# Varying an antibody Fv against an NTF2 family protein from Methanocorpusculaceae

An aspartate on the face of a helix marks the middle of this site, with a leucine to one side of it and more acidic residues to the other. The target is a nuclear transport factor 2 (NTF2) family protein from Methanocorpusculaceae, possibly a single domain of it, and the binder is an antibody Fv. Every structure and outcome here was predicted by computation, and none has been tested at the bench.

Target: MMKPPVQSEEEISKTLLSLLDAYETADIVGIQRYMSRDVDIHVHELNLRGCAAFFKIYHPEKITLSDFSVKTLGDVGWGYGTITRKNSVMHFSTVFKKKRNHEWKMVHLHLSDACL

Starting Fv: VH: EVQLQESGPSLVKPSQTLSLTCSVTGDSVATRRWSWIRKFPGNKLEYMGYINPAEITYYHPSLKSRISITRDTSKNQYYLQLNSVTTEDTATYYCARGNLDYWGQGTSVTVSS VL: DIVLTQSPATLSVTPGDSVSLSCRASQSINKKLHWYQQKSHESPRLLIKYASELESGIPSRFSGSGSGTDFTLSINSVETEDFGMYFCQQSLQLPYTFGGGTKLEIK

Structure prediction before any mutation:
């Protein structure tokens, strides 16, 4: 709890990268480590409530993180960035929460197409 | 394009430590998991382990007491250390990305007195 | 560990023939099975991921099928550059494991 914001921001950035890596490698256990069971994910018209809904449509895909800015206050981190998927650039916003075991998990993700 | 290149000694004596370097271009060692695989004489492939973006590692259970995988993001390299080698560690060693979609050329290592 | 058994061990063919290579898993791995080609003195090259997905840049004469425990790599009209070793690999659980390989050689 008493860590400086920069260290918490680095922890969240590594968590996001590890989540994207688990996503890309079809590592289901890894995804569950970095994503809350109750995560809310919004992509275009899709609103996915919970990991179970996410896993029903999940297919592994290469994702490159271009930018990520994150701020923290206590056990909550929020941020935004840009990812590249095969043929599209997307902006995202995200919320992470630090759990009782001191690991960060994604609790919210919103993806939208990059404005041209 | 993503390229991986192994480097290190081709001959190591029993009981010594085998140290290998994988140099990566076209991608970042910080953003994905990176693996080591070896191919024994007779074409048997063994997955040795990985390091992920949070520097969490996985090691094959048979190697767990002897293996270390580390990285240096400023050099865009990652490393294999295998301690206390025997002649049974003679193999071609490969580094590979993620889901093993890109492999290095491989480096042949002989463990012999 | 999940054991992958490849057959046949060697397959001798003439360029232009179509062939199928088998990989069987000791337990269900769903579609988490990948195929690699390795020519002499080269690194393995990913051909097919997740049983049937052709990797970018791989000729369409390569295809994969199967789910569960039985998987097949097919090469339609073998070309001279296709001769070499073929390995299957599972990614359902760690440690990832490989099959023993099938050597595709010229008759």
């Amino acid at each position: 709890m008493m860590k400086p914001p920069v260290q918490s921001e680095e922890e969240i950035s590594k968590t996001l990268l590890s989540l994207l890596d688990a996503y890309e490698t079809a590592d289901i256990v890894g995804i569950q480590r970095y994503m809350s069971r109750d995560v809310d994910i919004h992509v275009h018209e899709l609103n996915l409530r919970g990991c179970a809904a996410f896993f029903k449509i999940y297919h592994p895909e290469k994702i490159t993180l271009s930018d990520f800015s994150v701020k923290t206050l206590g056990d909550v981190g929020w941020g935004y960035g840009t990812i590249t998927r095969k043929n599209s650039v997307m902006h995202f916003s995200t919320v992470f929460k630090k759990k009782r075991n001191h690991e960060w998990k994604m609790v919210h993700l919103h993806l939208s197409d990059a404005c041209l | 394009e993503v390229q991986l290149q192994e480097s290190g000694p081709s001959l190591v004596k029993p009981s010594q430590t085998l140290s290998l370097t994988c140099s990566v271009t076209g991608d970042s060692v910080a953003t994905r998991r990176w693996s080591w695989i070896r191919k024994f004489p007779g074409n048997k492939l063994e997955y040795m382990g990985y390091i992920n973006p949070a520097e969490i590692t996985y090691y094959h259970p048979s190697l767990k007491s002897r293996i270390s995988i580390t990285r240096d993001t400023s050099k865009n390299q990652y490393y294999l250390q295998l301690n206390s080698v025997t002649t049974e560690d003679t193999a071609t060693y490969y580094c590979a990305r993620g889901n093993l979609d890109y492999w290095g050329q491989g480096t042949s290592v002989t463990v012999s007195s | 560990d999940i054991v992958l058994t490849q057959s046949p061990a060697t397959l001798s063919v003439t360029p232009g023939d179509s062939v199928s290579l088998s990989c069987r898993a000791s337990q269900s791995i769903n579609k988490k099975l990948h195929w690699y080609q390795q020519k002499s003195h080269e690194s393995p090259r990913l051909l097919i991921k997740y049983a049937s997905e052709l990797e970018s840049g791989i000729p369409s004469r390569f295809s994969g099928s199967g789910s569960g425990t039985d998987f097949t790599l097919s090469i339609n009209s073998v070309e001279t550059e296709d001769f070499g070793m073929y390995f299957c690999q599972q990614s359902l659980q760690l440690p990832y494991t490989f099959g023993g390989g099938t050597k595709l050689e010229i008759k």

Residues are numbered sequentially along each chain, with no antibody numbering scheme. Binder residues are labelled heavy or light.

The aspartate is target Asp21. In the starting model, heavy Arg33 of CDR-H1 lay against it and target Thr25, hydrogen-bonded to both, and formed salt bridges with target Asp21 and Asp27. CDR-H2 followed the helix past target Ser18 and Leu17 to Lys14, while the light chain met the loops carrying target Ala26, His59 and Pro60. Each mutant was compared with the reference, meaning the best design up to that point.

## Heavy A30T with light K32F

Heavy A30T with light K32F was predicted to be very harmful, and the starting design stayed as the reference. In CDR-H1, heavy Ala30 had only grazed target Leu17, while light Lys32 of CDR-L1 had hydrogen-bonded to the backbone of target Ala26. The mutant could not be placed reliably on the target. Phenylalanine cannot donate that hydrogen bond, which may have mattered, but neither change was tried alone.

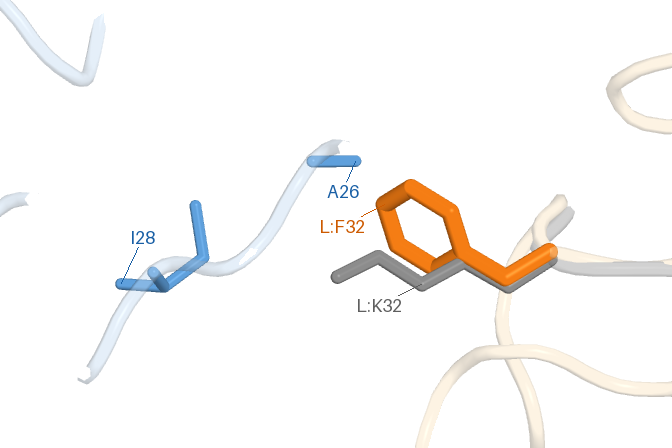
Light K32F laid onto the reference pose near target Ala26 and Ile28, with the old side chain gray, the new one orange and target residues blue. In every panel, a dashed line is a polar contact in that particular model; the text goes by what most predictions agree on, which may be fewer bonds.

## Heavy T31F/I56V

Heavy T31F/I56V came out as helpful in the prediction and became the reference. Heavy Phe31 rested on target Leu17, as the threonine had, and heavy Val56 in CDR-H2 stayed at the fringe of target Arg33 and Tyr34, like the isoleucine before it. Heavy Arg32 stopped packing against target Glu24. These contacts do not explain the gain or assign it to either change.

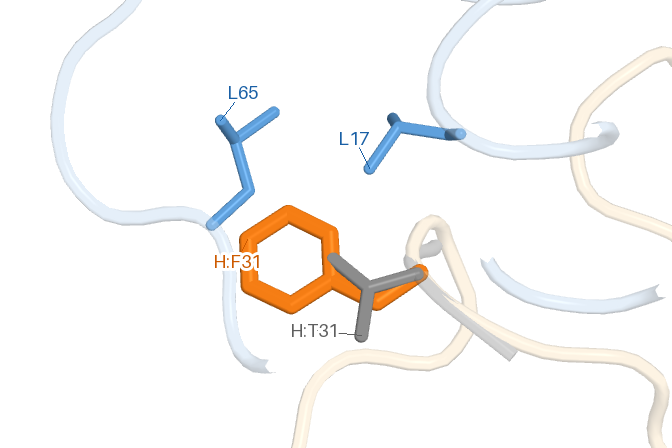
Heavy T31F with target Leu17 and Leu65.

## Heavy N52D

The prediction for heavy N52D was strongly harmful, and it was dropped. Heavy Asn52 in CDR-H2 had hydrogen-bonded to target Tyr34, and the aspartate kept that bond and added one to target Ser18. However, heavy Arg33 lost its packing on target Thr25, and heavy Arg32 came close to the like charge of target Lys62. Heavy Ala54 also settled against target Lys14. A carboxylate so near target Asp21 probably cost more than an extra hydrogen bond could repay.

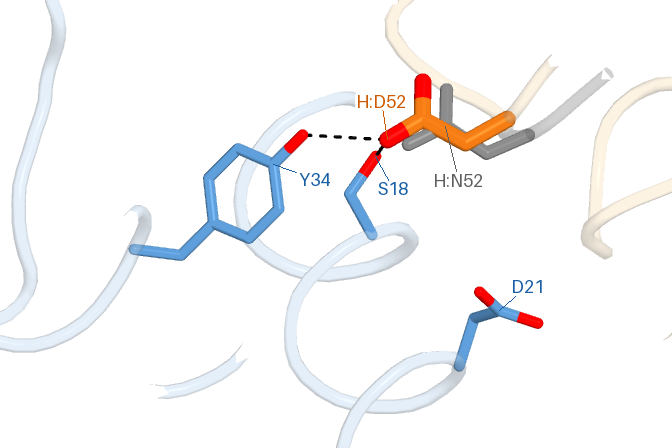
Heavy N52D among target Ser18, Asp21 and Tyr34.

## Heavy W34S/N99P

Heavy W34S/N99P was predicted to help, and both changes were carried forward. Heavy position 34 in CDR-H1 made no lasting contact with the target as tryptophan or serine. In CDR-H3, heavy Asn99 had hardly reached target Glu24 and Thr25, whereas the proline packed against both. Proline offers a small nonpolar surface and restrains a loop, so it is a plausible contributor, but an indirect effect of removing the bulky tryptophan is also possible.

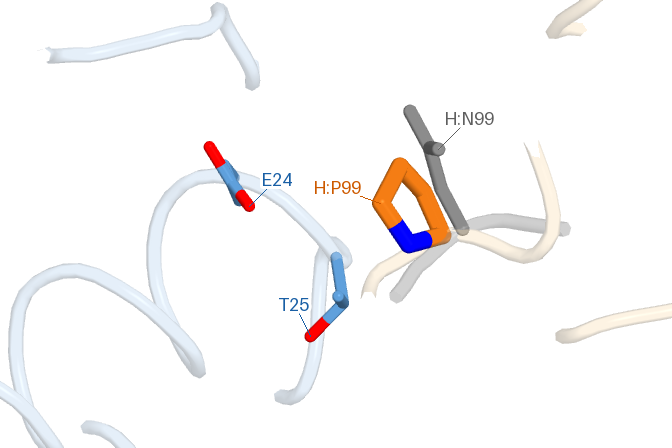
Heavy N99P beside target Glu24 and Thr25.

## Heavy N52K with light Y50F

Combining heavy N52K with light Y50F did great harm in the model, so neither was kept. Heavy Lys52 traded the hydrogen bond with target Tyr34 for a salt bridge to target Asp27. Light Phe50 in CDR-L2 covered target Ala26 and Pro60 just as the tyrosine had. The lysine is the likelier cause, perhaps because it put a long positive side chain where heavy Arg33 already served target Asp27, though the missing tyrosine hydroxyl cannot be cleared.

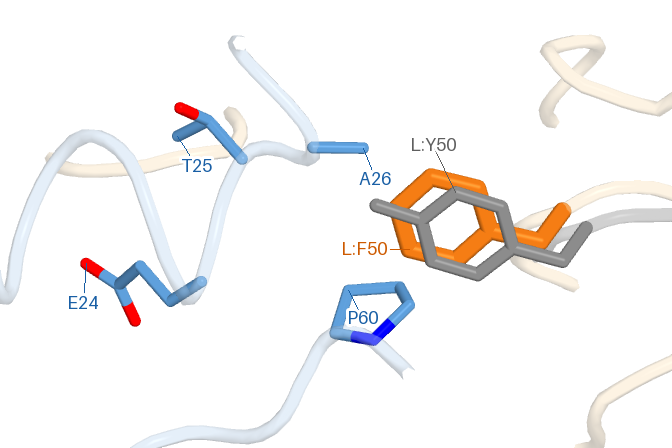
Light Y50F with target Glu24, Thr25, Ala26 and Pro60.

## Heavy P99V

Heavy P99V was predicted to be harmless but brought no gain, so the reference kept its proline. Valine packed on the same target residues, Glu24 and Thr25, and light Tyr50 picked up a hydrogen bond to the backbone of target Glu24. Evidently a side chain of similar size could do the job without proline's ring.

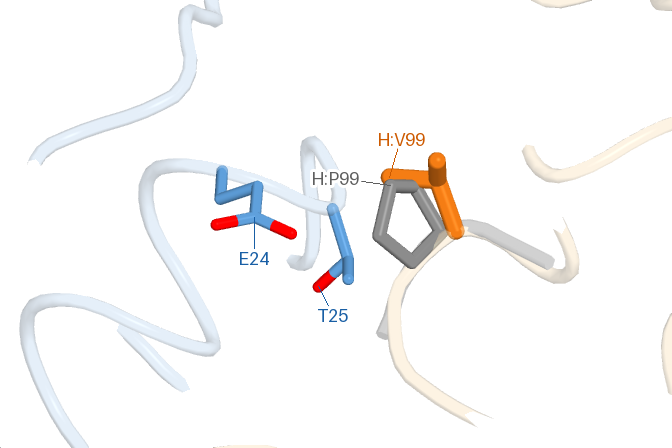
Heavy P99V against target Glu24 and Thr25.

## Heavy R33N with light E55K

Severe harm was predicted for heavy R33N with light E55K, and the reference stood. No dependable pose emerged. Asparagine is too short and lacks the charge to reproduce the arginine's salt bridges to target Asp21 and Asp27. Light Glu55 in CDR-L2 had no stable contact with the target, so suspicion falls on the heavy change, although this pair alone could not prove it.

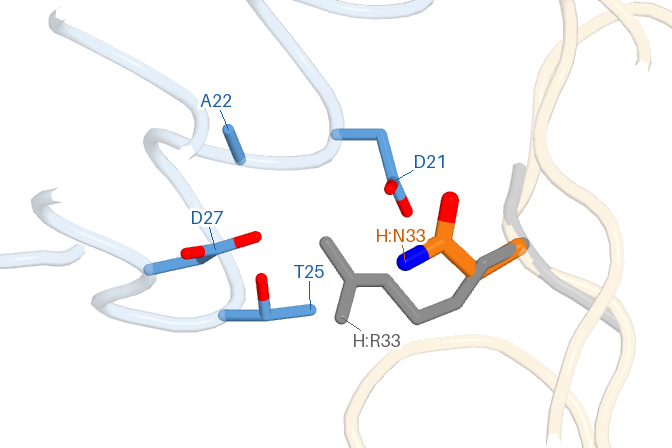
Heavy R33N laid onto the reference pose, with target Asp21, Ala22, Thr25 and Asp27.

## Heavy P99R

Heavy P99R made essentially no predicted difference and was not adopted. The arginine kept the packing on target Thr25 but left Glu24 for target Lys62, lying against it despite their shared charge. Heavy Tyr102 gained a hydrogen bond to that lysine, while heavy Asp101 came near the like-charged target Glu24. Gains and penalties may have cancelled. Proline, valine and arginine all packed on target Thr25, which may be what this position mainly contributes.

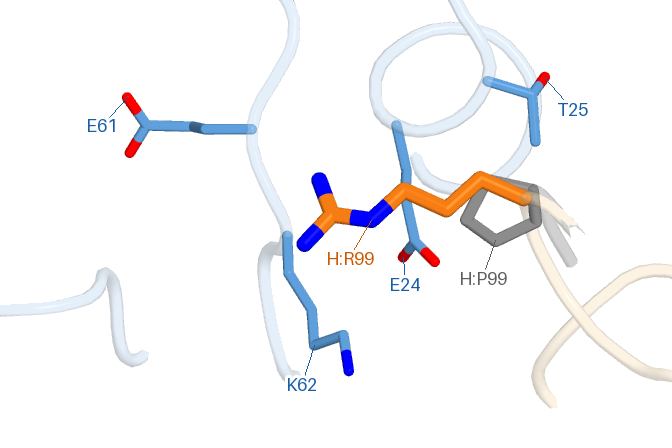
Heavy P99R with target Glu24, Thr25, Glu61 and Lys62.

## Heavy F31T

Heavy F31T, a return to the starting residue, was predicted to be helpful and gave the new reference. Threonine packed on target Leu17 as phenylalanine had, so the contacts offer no explanation. The aromatic ring was evidently unnecessary here. This hints that heavy I56V drove the earlier gain, although the surrounding sequence had changed in between.

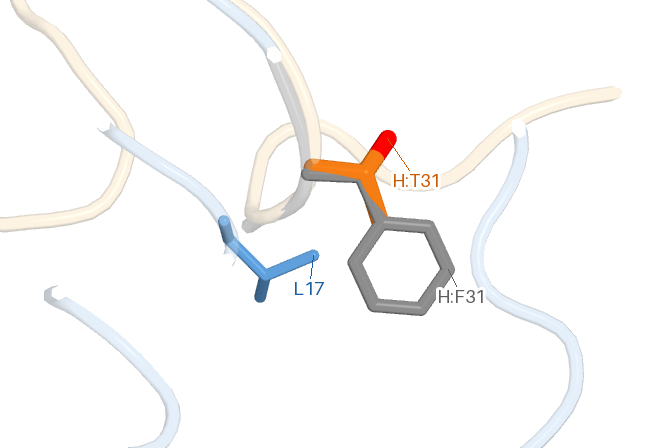
Heavy F31T next to target Leu17.

## Heavy N52D with light K32L

Heavy N52D with light K32L was plainly harmful in the prediction and was set aside. Heavy Asp52 again bonded to target Ser18 and Tyr34. Light Leu32 only brushed target Ala26, having no way to make the lysine's hydrogen bond. Light Tyr50 lost its packing on target Ala26 and bonded to the backbone of target Glu24, heavy Asp101 approached that same glutamate, and heavy Glu55 lost its salt bridge to target Lys14. Since the aspartate had been damaging alone, the leucine's share is uncertain.

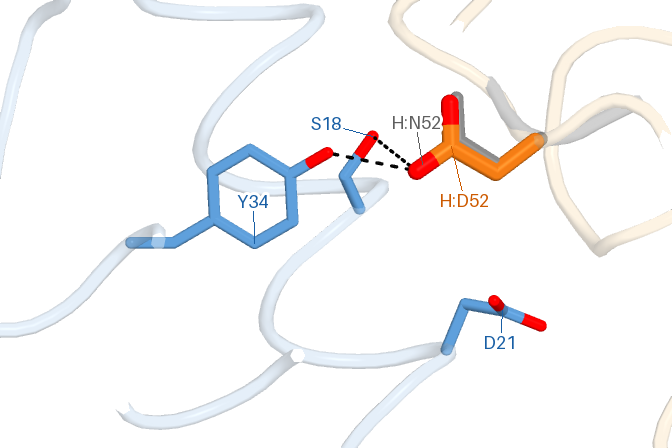
Heavy N52D with target Ser18, Asp21 and Tyr34.

## Heavy R32L/P99V

The model found heavy R32L/P99V highly harmful, and the reference was unchanged. Heavy Arg32 in CDR-H1 had formed a salt bridge with target Glu24, despite sitting near target Lys62, and leucine scarcely reached either. Heavy Val99 packed on target Thr25 alone. Light Lys32 gained packing on target Ala26, but heavy Thr31 came off target Leu17 and heavy Glu55 parted from target Lys14. Valine had been tolerated in an earlier reference, so losing the arginine was probably the main cause.

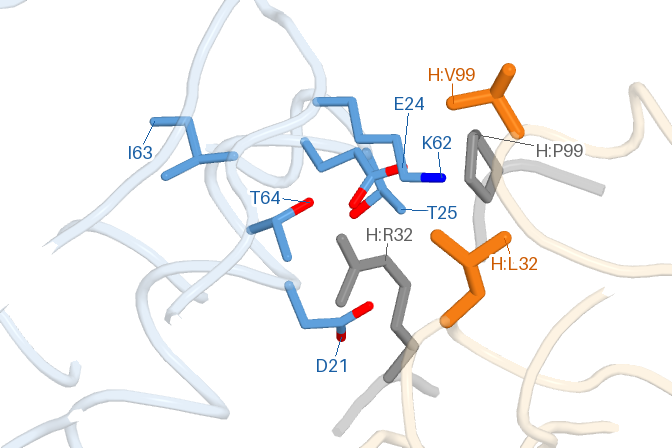
Heavy R32L/P99V with target Asp21, Glu24, Thr25, Lys62, Ile63 and Thr64.

## Heavy R33I/Y50F

Heavy R33I/Y50F was predicted to be very harmful and went no further. The complex had no trustworthy pose. Heavy Tyr50 in CDR-H2 had been only marginally in touch with target Asp27, whereas the arginine had been engaged with target Asp21, Thr25 and Asp27. Isoleucine would leave those polar side chains facing plain hydrocarbon, which is the more probable explanation.

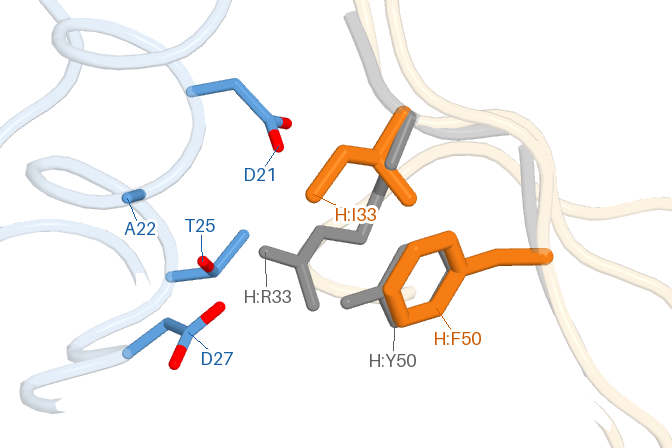
Heavy R33I/Y50F laid onto the reference pose, near target Asp21, Ala22, Thr25 and Asp27.

## Heavy A30I

Heavy A30I was harmless by prediction, though no better than the reference, and was not retained. Isoleucine packed on target Leu17, which alanine had only skimmed. At the same time heavy Thr31 lost its own contact with that leucine, and the salt bridge from heavy Glu55 to target Lys14 disappeared. The larger side chain seems to have taken over its neighbour's role without adding anything overall.

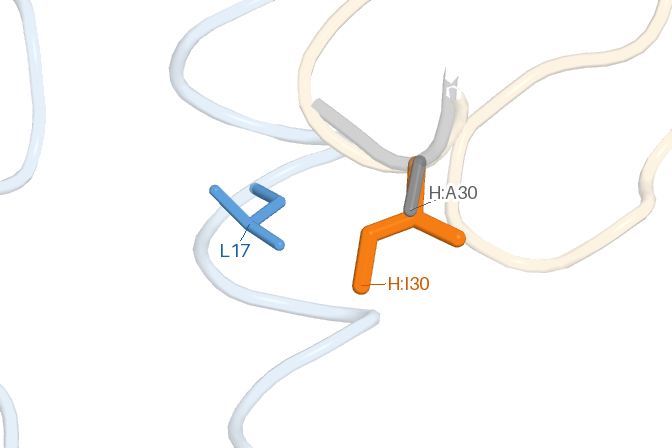
Heavy A30I beside target Leu17.

## Heavy R33Y

On its own, heavy R33Y was predicted to do severe harm, and the arginine stayed. Once more the Fv could not be positioned with confidence. Tyrosine has bulk and a hydrogen-bonding group, but no positive charge for target Asp21 and Asp27. This mutant isolated the position, and together with the asparagine and isoleucine mutants it suggests that the modelled pose depends on the arginine's charge and reach.

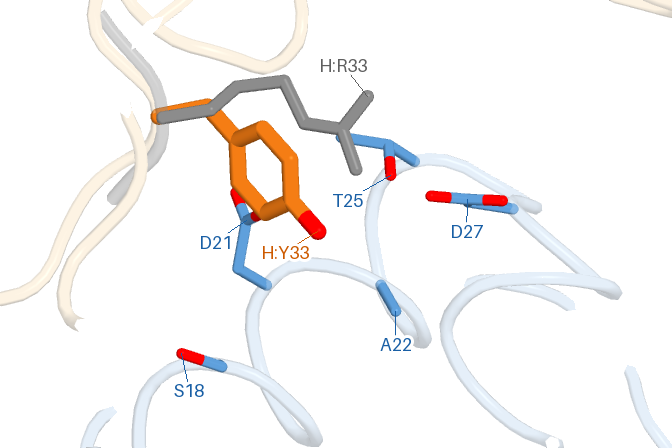
Heavy R33Y laid onto the reference pose, with target Ser18, Asp21, Ala22, Thr25 and Asp27.

## Heavy A54L/V56E

The predicted effect of heavy A54L/V56E was neutral, so the reference held. Heavy Leu54 in CDR-H2 kept the backbone hydrogen bond to target Ser18 and widened the packing from target Lys14 to include Thr15, Ser18 and Tyr34. Heavy Val56 had packed on target Arg33, and the glutamate instead formed a salt bridge with it and a hydrogen bond to target Tyr34, while approaching target Glu103. That repulsion, and the cost of stripping water from a carboxylate, may have offset the added contacts.

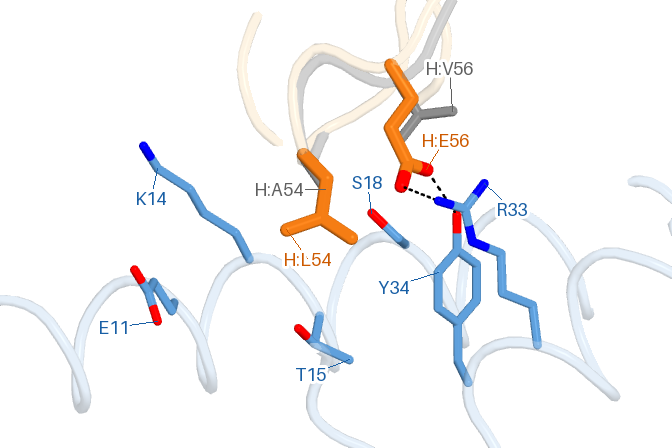
Heavy A54L/V56E with target Glu11, Lys14, Thr15, Ser18, Arg33 and Tyr34.

## What the target wants from a binder

The best design was the reference reached with heavy F31T, which differed from the start by heavy W34S/I56V/N99P. It was predicted to be far better than the starting Fv, with a confidently modelled interface.

Best design: VH: EVQLQESGPSLVKPSQTLSLTCSVTGDSVATRRSSWIRKFPGNKLEYMGYINPAEVTYYHPSLKSRISITRDTSKNQYYLQLNSVTTEDTATYYCARGPLDYWGQGTSVTVSS VL: DIVLTQSPATLSVTPGDSVSLSCRASQSINKKLHWYQQKSHESPRLLIKYASELESGIPSRFSGSGSGTDFTLSINSVETEDFGMYFCQQSLQLPYTFGGGTKLEIK

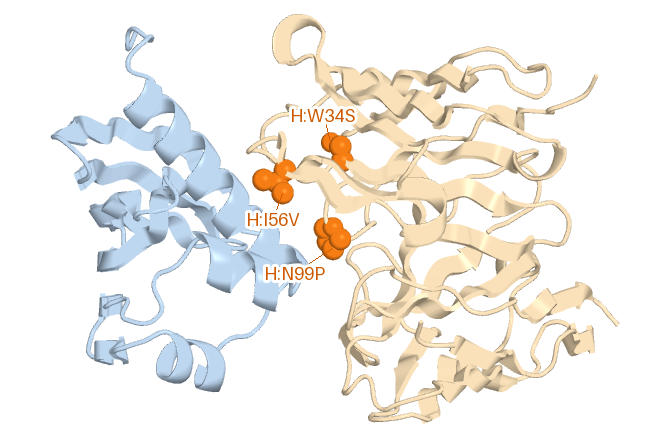
The whole final complex, with the target pale blue, the binder pale orange and side chains that differ from the start as orange spheres.

Above all, the predictions favor arginine at heavy 33, spanning target Asp21, Thr25 and Asp27. They also support arginine at heavy 32 for target Glu24, and neutral asparagine at heavy 52 for target Tyr34. Threonine at heavy 31 suited target Leu17 better than phenylalanine. Heavy 99 accepted varied side chains that packed on target Thr25, while serine at heavy 34 and valine at heavy 56 came in with helpful pairs and were never tested singly.

On the light chain, the best model retained Lys32 bonded to the backbone of target Ala26, Tyr50 over target Ala26 and Pro60, and Glu53 bonded to target His59, though none was varied alone.

The predictions argue against removing either CDR-H1 arginine or putting a charge at heavy 52, with the firmest evidence for heavy R33Y and N52D. Extra bulk or new contacts at heavy 30, 54 and 56 were tolerated but gave no predicted advantage.